# Side-chain replacements in a nanobody against SorB

The target was the sulfite dehydrogenase (cytochrome) subunit SorB from Pseudomonadota.

Target sequence: MKKYLVAAVSVFVFSTQAYAQEQGRELFLTGAKPIACAVCHTLADAGSAGAIGPDLDELKPGKEQILKVMKEGMGAMPSFAQTMSDEERDAVATYVSSVAGQ

Starting nanobody, numbered sequentially along the chain: QVQLVESGGGLVQAGGSLRLSCAASGFTGRVTDMAWYRQAPGKEREWVAAIIVKNDETRYADSVKGRFTISRDNAKNTVYLQMNSLKPEDTAVYYCNVVEQLTPPYIDEYWGQGTQVTVSA

This is the structural model for those sequences.
């Protein structure tokens, strides 16, 4: 009578969404170049109160709109296409779109 | 009706200068910032420079820092781009961009039709 021990391997799946949100928040507050988003924008989840740009809790921008504006710029908001990677811009856009207006 | 009229483009030799103007009119809200963009053939439109109306703070893309200067005059709603030490890589259609704040949270942006800048080697 052959007995097989099946080892239960608990695989903790790290959520890439949680990592991206943490990275996005850090970039929003201090890490984004040439200028941190928090300098110009109000976003309550981040604790920012910048008033140069739109209040993001009122605007409630979608992820696609945020990515477009970050890549192209808008008025005094510069383009981040040459100063941030695609991954970094995606992390910021994911963060902002998920928390704005909450 | 909002109108943006760019002027000052043209053909210039490398090392030369041009001054672009954008006369903006017809706003019912407050103009908050004004900017210049450019689009070279086969490339995406890129942000070049901006001025914040509230305090005249200026910002520049790295590719133009030290060569280009954005300004606006006291008459309001007219923005300039002084382009010095021009390079063939600066060849593009240059667009004026103006941002208007309406009743919060609404903002609008407007684009001019563009003015061609051609820098020959």
């Amino acid at each position: 009578m052959k007995k097989y021990l099946v080892a239960a391997v608990s695989v903790f799946v790290f959520s890439t969404q949680a990592y991206a949100q943490e990275q996005g928040r850090e970039l929003f507050l201090t890490g984004a170049k040439p200028i941190a988003c928090a300098v110009c924008h109000t976003l309550a989840d981040a604790g920012s109160a910048g008033a140069i740009g739109p209040d993001l809790d009122e605007l409630k921008p979608g992820k696609e709109q945020i990515l477009k504006v970050m890549k192209e710029g808008m008025g005094a908001m510069p383009s981040f296409a040459q100063t941030m990677s695609d991954e970094e811009r995606d992390a910021v856009a994911t963060y902002v779109s998920s928390v704005a207006g909450q | 009706q909002v109108q943006l009229v760019e002027s000052g483009g043209g053909l210039v030799q490398a090392g030369g200068s041009l001054r672009l103007s954008c006369a903006a009119s017809g706003f019912t809200g407050r103009v908050t910032d004004m900017a210049w963009y450019r689009q070279a053939p086969g490339k995406e439109r890129e942000w070049v420079a901006a001025i914040i109306v509230k305090n005249d703070e200026t910002r520049y893309a790295d590719s133009v820092k030290g060569r280009f200067t954005i300004s606006r005059d006291n008459a309001k709603n007219t923005v300039y781009l002084q382009m010095n030490s021009l390079k063939p890589e600066d060849t593009a259609v240059y667009y004026c961009n103006v941002v208007e704040q309406l009743t919060p949270p609404y903002i609008d942006e407007y684009w001019g039709q563009g003015t061609q800048v051609t820098v020959s080697a």

All structures and binding changes described here were predicted by computation, and none was measured.

## Mutant 1: p.Glu109Asp

Binder Glu109, in CDR3, packed against target Met74. The predicted effect of shortening it was positive, and the mutant became the parent sequence. Asp109 kept that contact, while binder framework residue Glu44 gained one with target Gln82. The shorter acid may have fitted more easily beside the methionine.

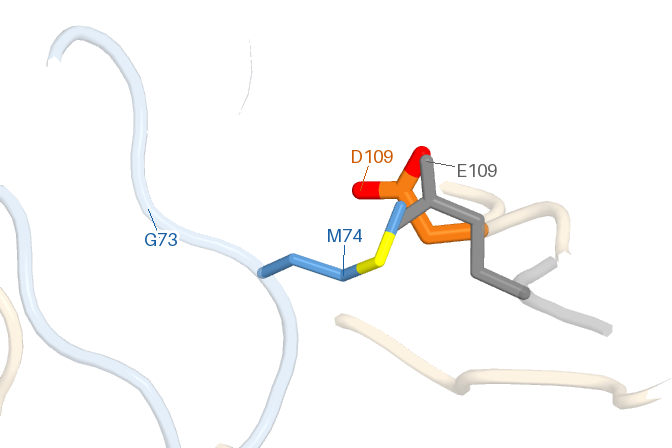
p.Glu109Asp beside target Gly73 and Met74, with the old side chain in gray, the new one in orange and target residues in blue. In every panel, a dashed line is a polar contact in that particular model; the description keeps to bonds found in a majority of the models.

## Mutant 2: p.Glu57Met

In CDR2, binder Glu57 lay against target Ile52. The modelled interface was essentially unchanged by the replacement, so the parent sequence stayed. Met57 packed on the same isoleucine, with no evident benefit from its more hydrophobic side chain.

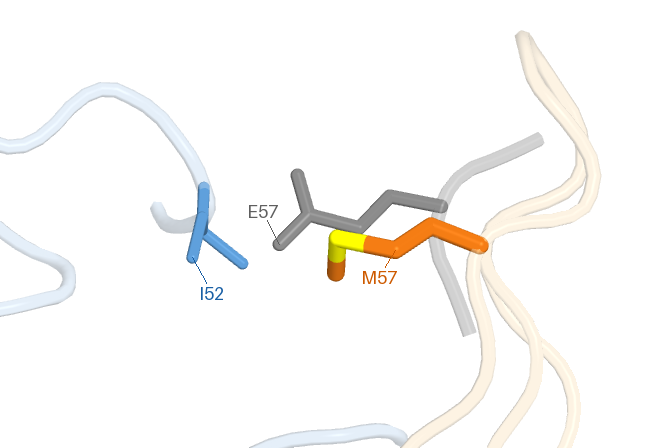
p.Glu57Met near target Ile52.

## Mutant 3: p.Asp108Glu

Binder Asp108, in CDR3, only grazed target Met74. The predicted effect was neutral, and the replacement was not kept. Glu108 remained just as peripheral, which probably made its extra length irrelevant.

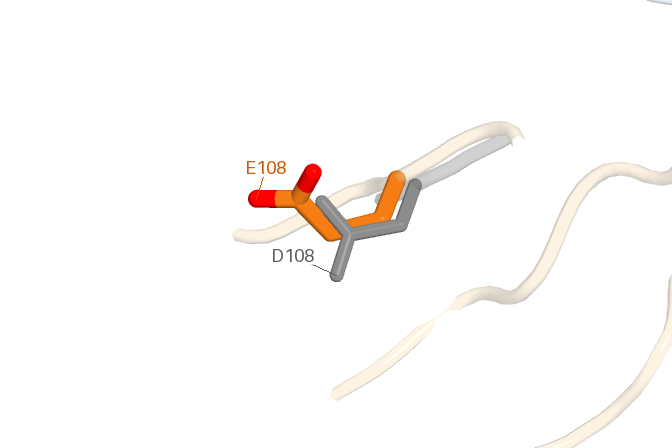
p.Asp108Glu, with no target residue near enough to be drawn.

## Mutant 4: p.Pro105Glu

CDR3 residue Pro105 made marginal contact with target Leu59. This mutant was expected to be a stronger binder and became the parent sequence. Glu105 brushed target Glu58 and Leu59, and binder Glu44 lost its contact with target Gln82. These contacts did not explain the gain, although a freer loop or attraction to nearby target Lys60 could have contributed.

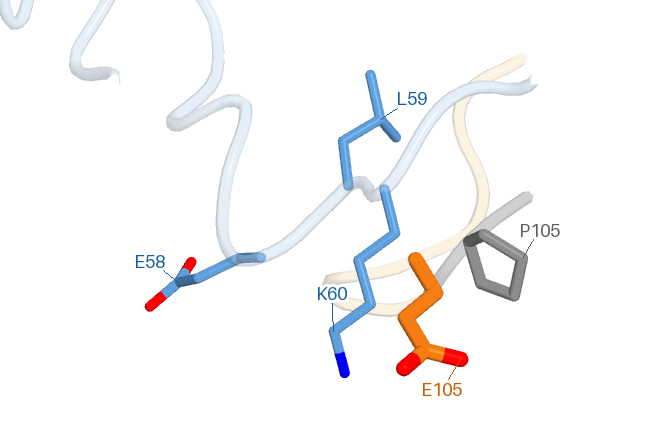
p.Pro105Glu with target Glu58, Leu59 and Lys60.

## Mutant 5: p.Ala35Phe

Binder Ala35, in CDR1, sat against target Gly75. With phenylalanine there, the modelled interface deteriorated sharply, and the replacement was dropped. No reliable bound arrangement emerged. A glycine lets a partner approach the backbone closely, so there was probably no room for an aromatic ring.

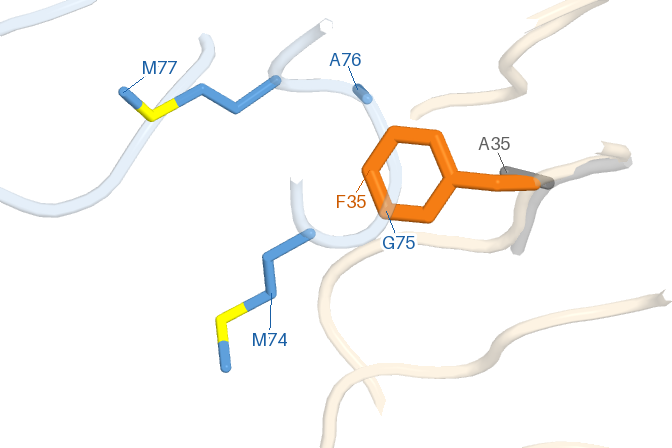
p.Ala35Phe laid onto the parent's pose, with target Met74, Gly75, Ala76 and Met77.

## Mutant 6: p.Glu57Met and p.Gln101Arg

In the parent sequence, Glu57 now touched target Ile52 only lightly, and CDR3 residue Gln101 had no stable partner. The modelled interface improved, and both replacements were carried forward. Met57 packed on target Ile52, Arg101 formed a salt bridge with target Glu58, and binder Glu44 again met target Gln82. Because Met57 alone had been neutral in an earlier parent, the new charge pair was the likelier cause.

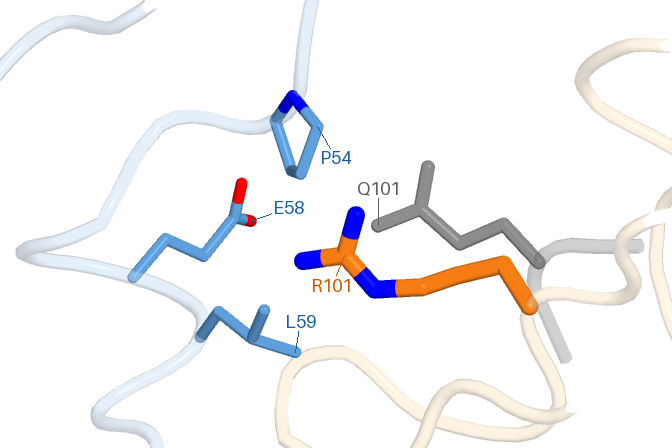
p.Gln101Arg with target Pro54, Glu58 and Leu59.

## Mutant 7: p.Asp109Phe

Binder Asp109 rested against target Met74. The predicted effect of an aromatic replacement was negative, and the parent sequence was retained. Phe109 still packed on the methionine, so lost contact was not the explanation. A small acid may have better suited a site close to target Lys68.

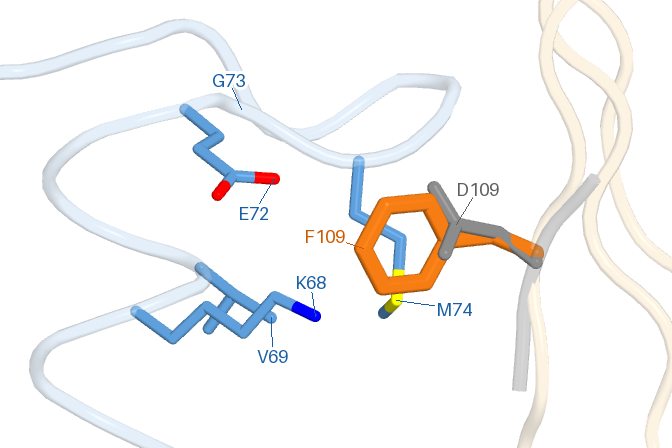
p.Asp109Phe with target Lys68, Val69, Glu72, Gly73 and Met74.

## Mutant 8: p.Arg59Ile and p.Pro104Lys

Binder Arg59, in CDR2, skimmed target Ile35 and Ile52, while CDR3 residue Pro104 packed on target Glu58. Predicted binding stayed about level, and neither replacement was kept. Ile59 only brushed target Ala76. Lys104 lay against target Glu58 without forming a salt bridge, so the added charge apparently gained little.

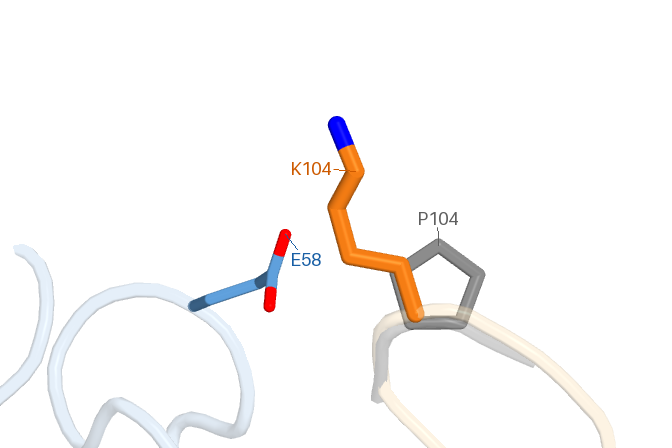
p.Pro104Lys beside target Glu58.

## Mutant 9: p.Ile107Asp, p.Asp108Leu and p.Asp109Leu

Binder Ile107 packed on target Leu59 and Met74, with Asp108 grazing that methionine and Asp109 resting against it. The mutant was expected to be a much weaker binder and was discarded. Asp107 scarcely reached Met74 and Leu108 had no lasting contact, although Leu109 kept its packing.

Binder Trp47 lost its hydrogen bond to the target Gly75 backbone. The salt bridges from binder Arg101 to target Glu58 and from binder Glu105 to target Lys60, both present in the parent, also disappeared. Placing a charge against a hydrophobic patch plausibly unsettled CDR3, but the replacements were not tested separately.

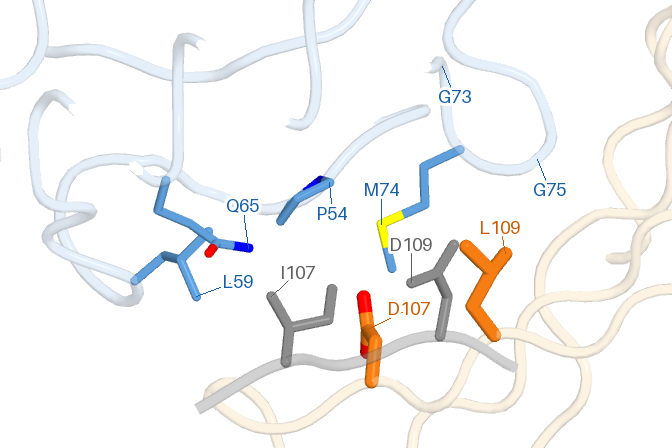
p.Ile107Asp and p.Asp109Leu with target Pro54, Leu59, Gln65, Gly73, Met74 and Gly75.

## Mutant 10: p.Arg101Ile, p.Tyr106Met and p.Asp109Ser

Within CDR3, Arg101 paired with target Glu58, Tyr106 lightly touched target Leu59, and Asp109 packed on target Met74. The modelled interface deteriorated, leaving the parent sequence in place. Met106 and Ser109 preserved their predecessors' contacts, but Ile101 found no partner. Binder Glu105 lost its salt bridge to target Lys60, and binder Ile107 shifted from target Met74 to Pro54. The missing charge pairs were a likely cause, though no single replacement could be blamed.

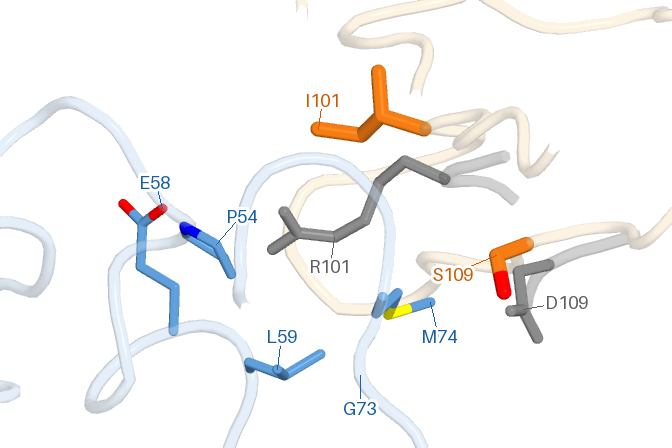
p.Asp109Ser and p.Arg101Ile with target Pro54, Glu58, Leu59, Gly73 and Met74.

## Mutant 11: p.Val99Trp

Binder Val99, in CDR3, lay against target Met74. The predicted effect was strongly negative, and the replacement was rejected. The complex could not be modelled with confidence, suggesting that tryptophan overfilled a space suited to valine.

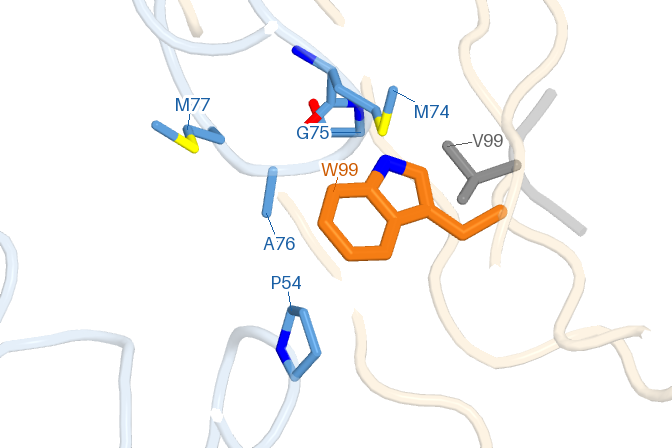
p.Val99Trp with target Pro54, Met74, Gly75, Ala76 and Met77.

## Mutant 12: p.Arg59Tyr and p.Pro104Leu

Binder Arg59 had slight contact with target Ile35 and Ile52, and Pro104 sat against target Glu58. The modelled interface neither improved nor deteriorated appreciably, so the parent sequence stayed. Tyr59 packed on target Ile52 while binder Met57 lost that contact, perhaps an even exchange. Leu104 lay on target Glu58 but could not pair with its charge.

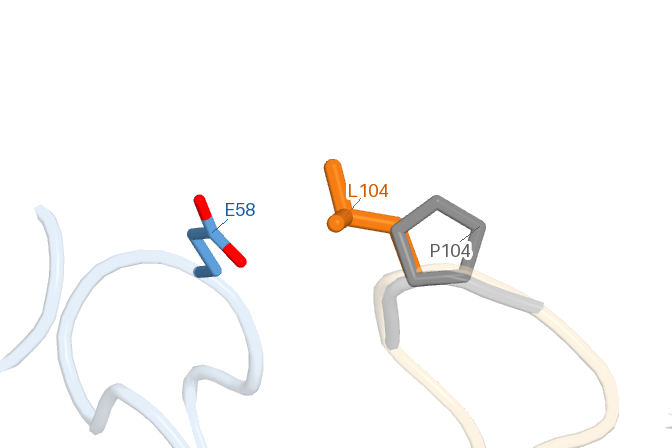
p.Pro104Leu beside target Glu58.

## Mutant 13: p.Arg59Leu, p.Pro104Arg and p.Tyr106Lys

Binder Arg59 bordered target Ile35 and Ile52, Pro104 packed on target Glu58, and Tyr106 grazed target Leu59. The combined predicted effect was positive, and this mutant became the parent sequence. Binder Leu59 lightly touched target Ile52 and Ala76, and Lys106 remained peripheral. Arg104 both packed on target Glu58 and formed a salt bridge with it, which neither lysine nor leucine had done. That pairing was the most plausible source of the gain, although it was not isolated.

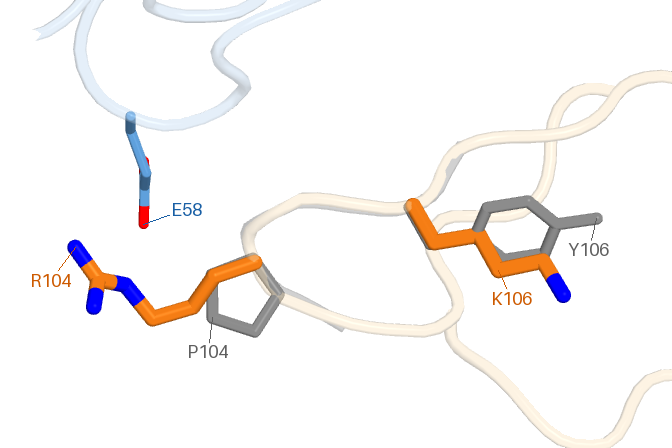
p.Pro104Arg and p.Tyr106Lys with target Glu58.

## Mutant 14: p.Arg101Leu and p.Asp109Phe

Binder Arg101 formed a salt bridge with target Glu58, and Asp109 contacted target Met74. A much weaker binder was expected from this pair, and it was not adopted. Leu101 made no steady contact, whereas Phe109 spread across target Lys68, Val69 and Met74. Binder Arg104 stopped packing on target Glu58, and binder Ile107 lost a backbone hydrogen bond to target Gln65. Removing the Arg101 charge pair probably compounded the penalty already seen for Phe109.

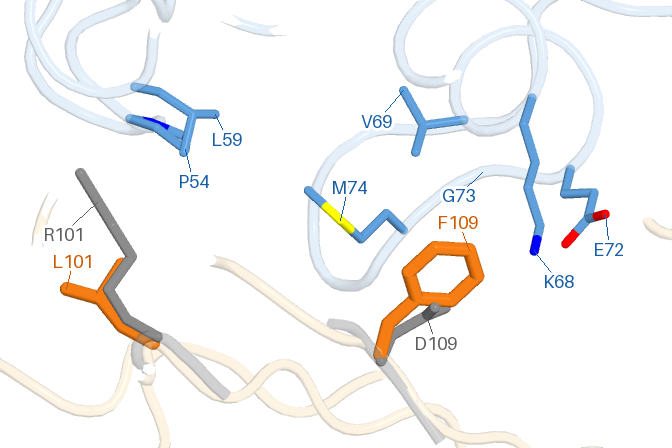
p.Asp109Phe and p.Arg101Leu with target Pro54, Leu59, Lys68, Val69, Glu72, Gly73 and Met74.

## Mutant 15: p.Ile52Trp

The binder's Ile52, in CDR2, made light contact with the target's Ile52 and Ala76. The modelled interface deteriorated markedly, and isoleucine was retained. Trp52 packed more fully on both residues, but binder Ile107 lost its backbone hydrogen bond to target Gln65. The large ring may have nudged the whole nanobody out of position.

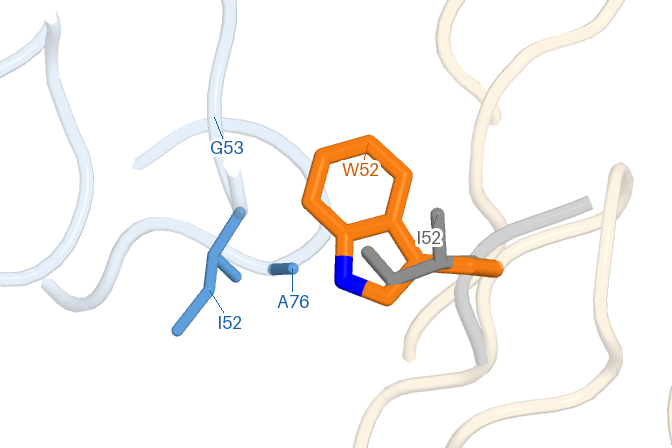
p.Ile52Trp with target Ile52, Gly53 and Ala76.

## Mutant 16: p.Ala35Gly, p.Leu59Arg and p.Asp109Phe

Binder Ala35 packed on target Gly75, binder Leu59 skimmed target Ile52 and Ala76, and Asp109 lay on target Met74. The predicted effect was strongly negative, and the parent sequence stood. Gly35 scarcely reached Gly75, Arg59 grazed target Ile35, and Phe109 packed on target Val69 and Met74.

Binder Asp33 and Ile107 gained packing on target Ala76 and Pro54, respectively. However, the hydrogen bonds from binder Trp47 to target Gly75 and from binder Ile107 to target Gln65 were lost. Removing the alanine methyl may have loosened the fit, adding to the cost of Phe109, but the contributions were not separated.

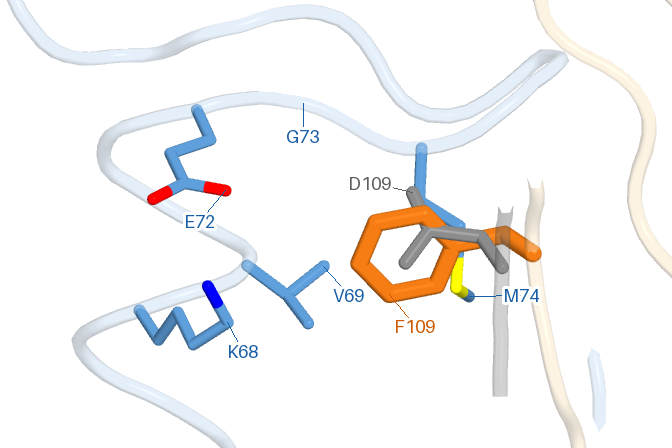
p.Asp109Phe with target Lys68, Val69, Glu72, Gly73 and Met74.

## Final design and target preferences

Mutant 13 was the best design overall and was expected to be a much stronger binder than the starting nanobody. It carried p.Glu57Met, p.Arg59Leu, p.Gln101Arg, p.Pro104Arg, p.Pro105Glu, p.Tyr106Lys and p.Glu109Asp, and its interface was modelled with confidence.

Final sequence: QVQLVESGGGLVQAGGSLRLSCAASGFTGRVTDMAWYRQAPGKEREWVAAIIVKNDMTLYADSVKGRFTISRDNAKNTVYLQMNSLKPEDTAVYYCNVVERLTREKIDDYWGQGTQVTVSA

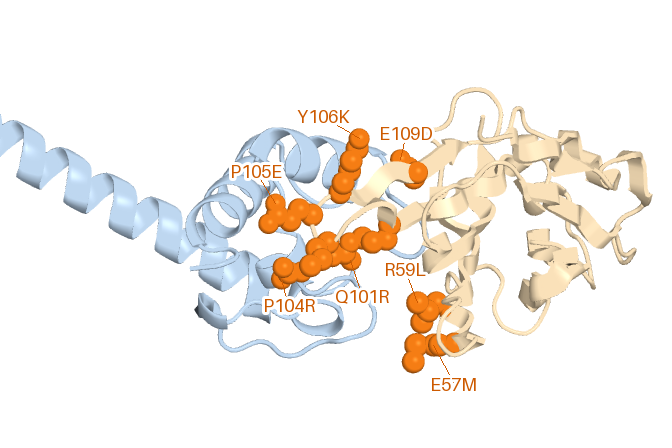
The final complex, with the target in pale blue, the binder in pale orange and side chains that differ from the start as orange spheres.

The predictions favored a close fit around the target loop from Gly73 to Pro78. Binder Asp33, Tyr37, Trp47 and Asn97 hydrogen-bonded to its backbone, and none of them was varied. Compact nonpolar side chains supplied packing: binder Ala35 on target Gly75, Ala50 on Ala76, Val99 on Met74, and Ile107 on Leu59 and Met74.

Around this core, the predictions favored complementary charges, with binder Arg101 and Arg104 facing target Glu58 and binder Glu105 facing target Lys60. Aspartate was preferred at binder position 109, while positions 57, 59 and 108 appeared more tolerant. The models disfavored large aromatic residues at binder positions 35, 52, 99 and 109, even where these added contact. Combinations that removed Arg101, put an acid at 107 or reduced Ala35 to glycine were also predicted to weaken binding.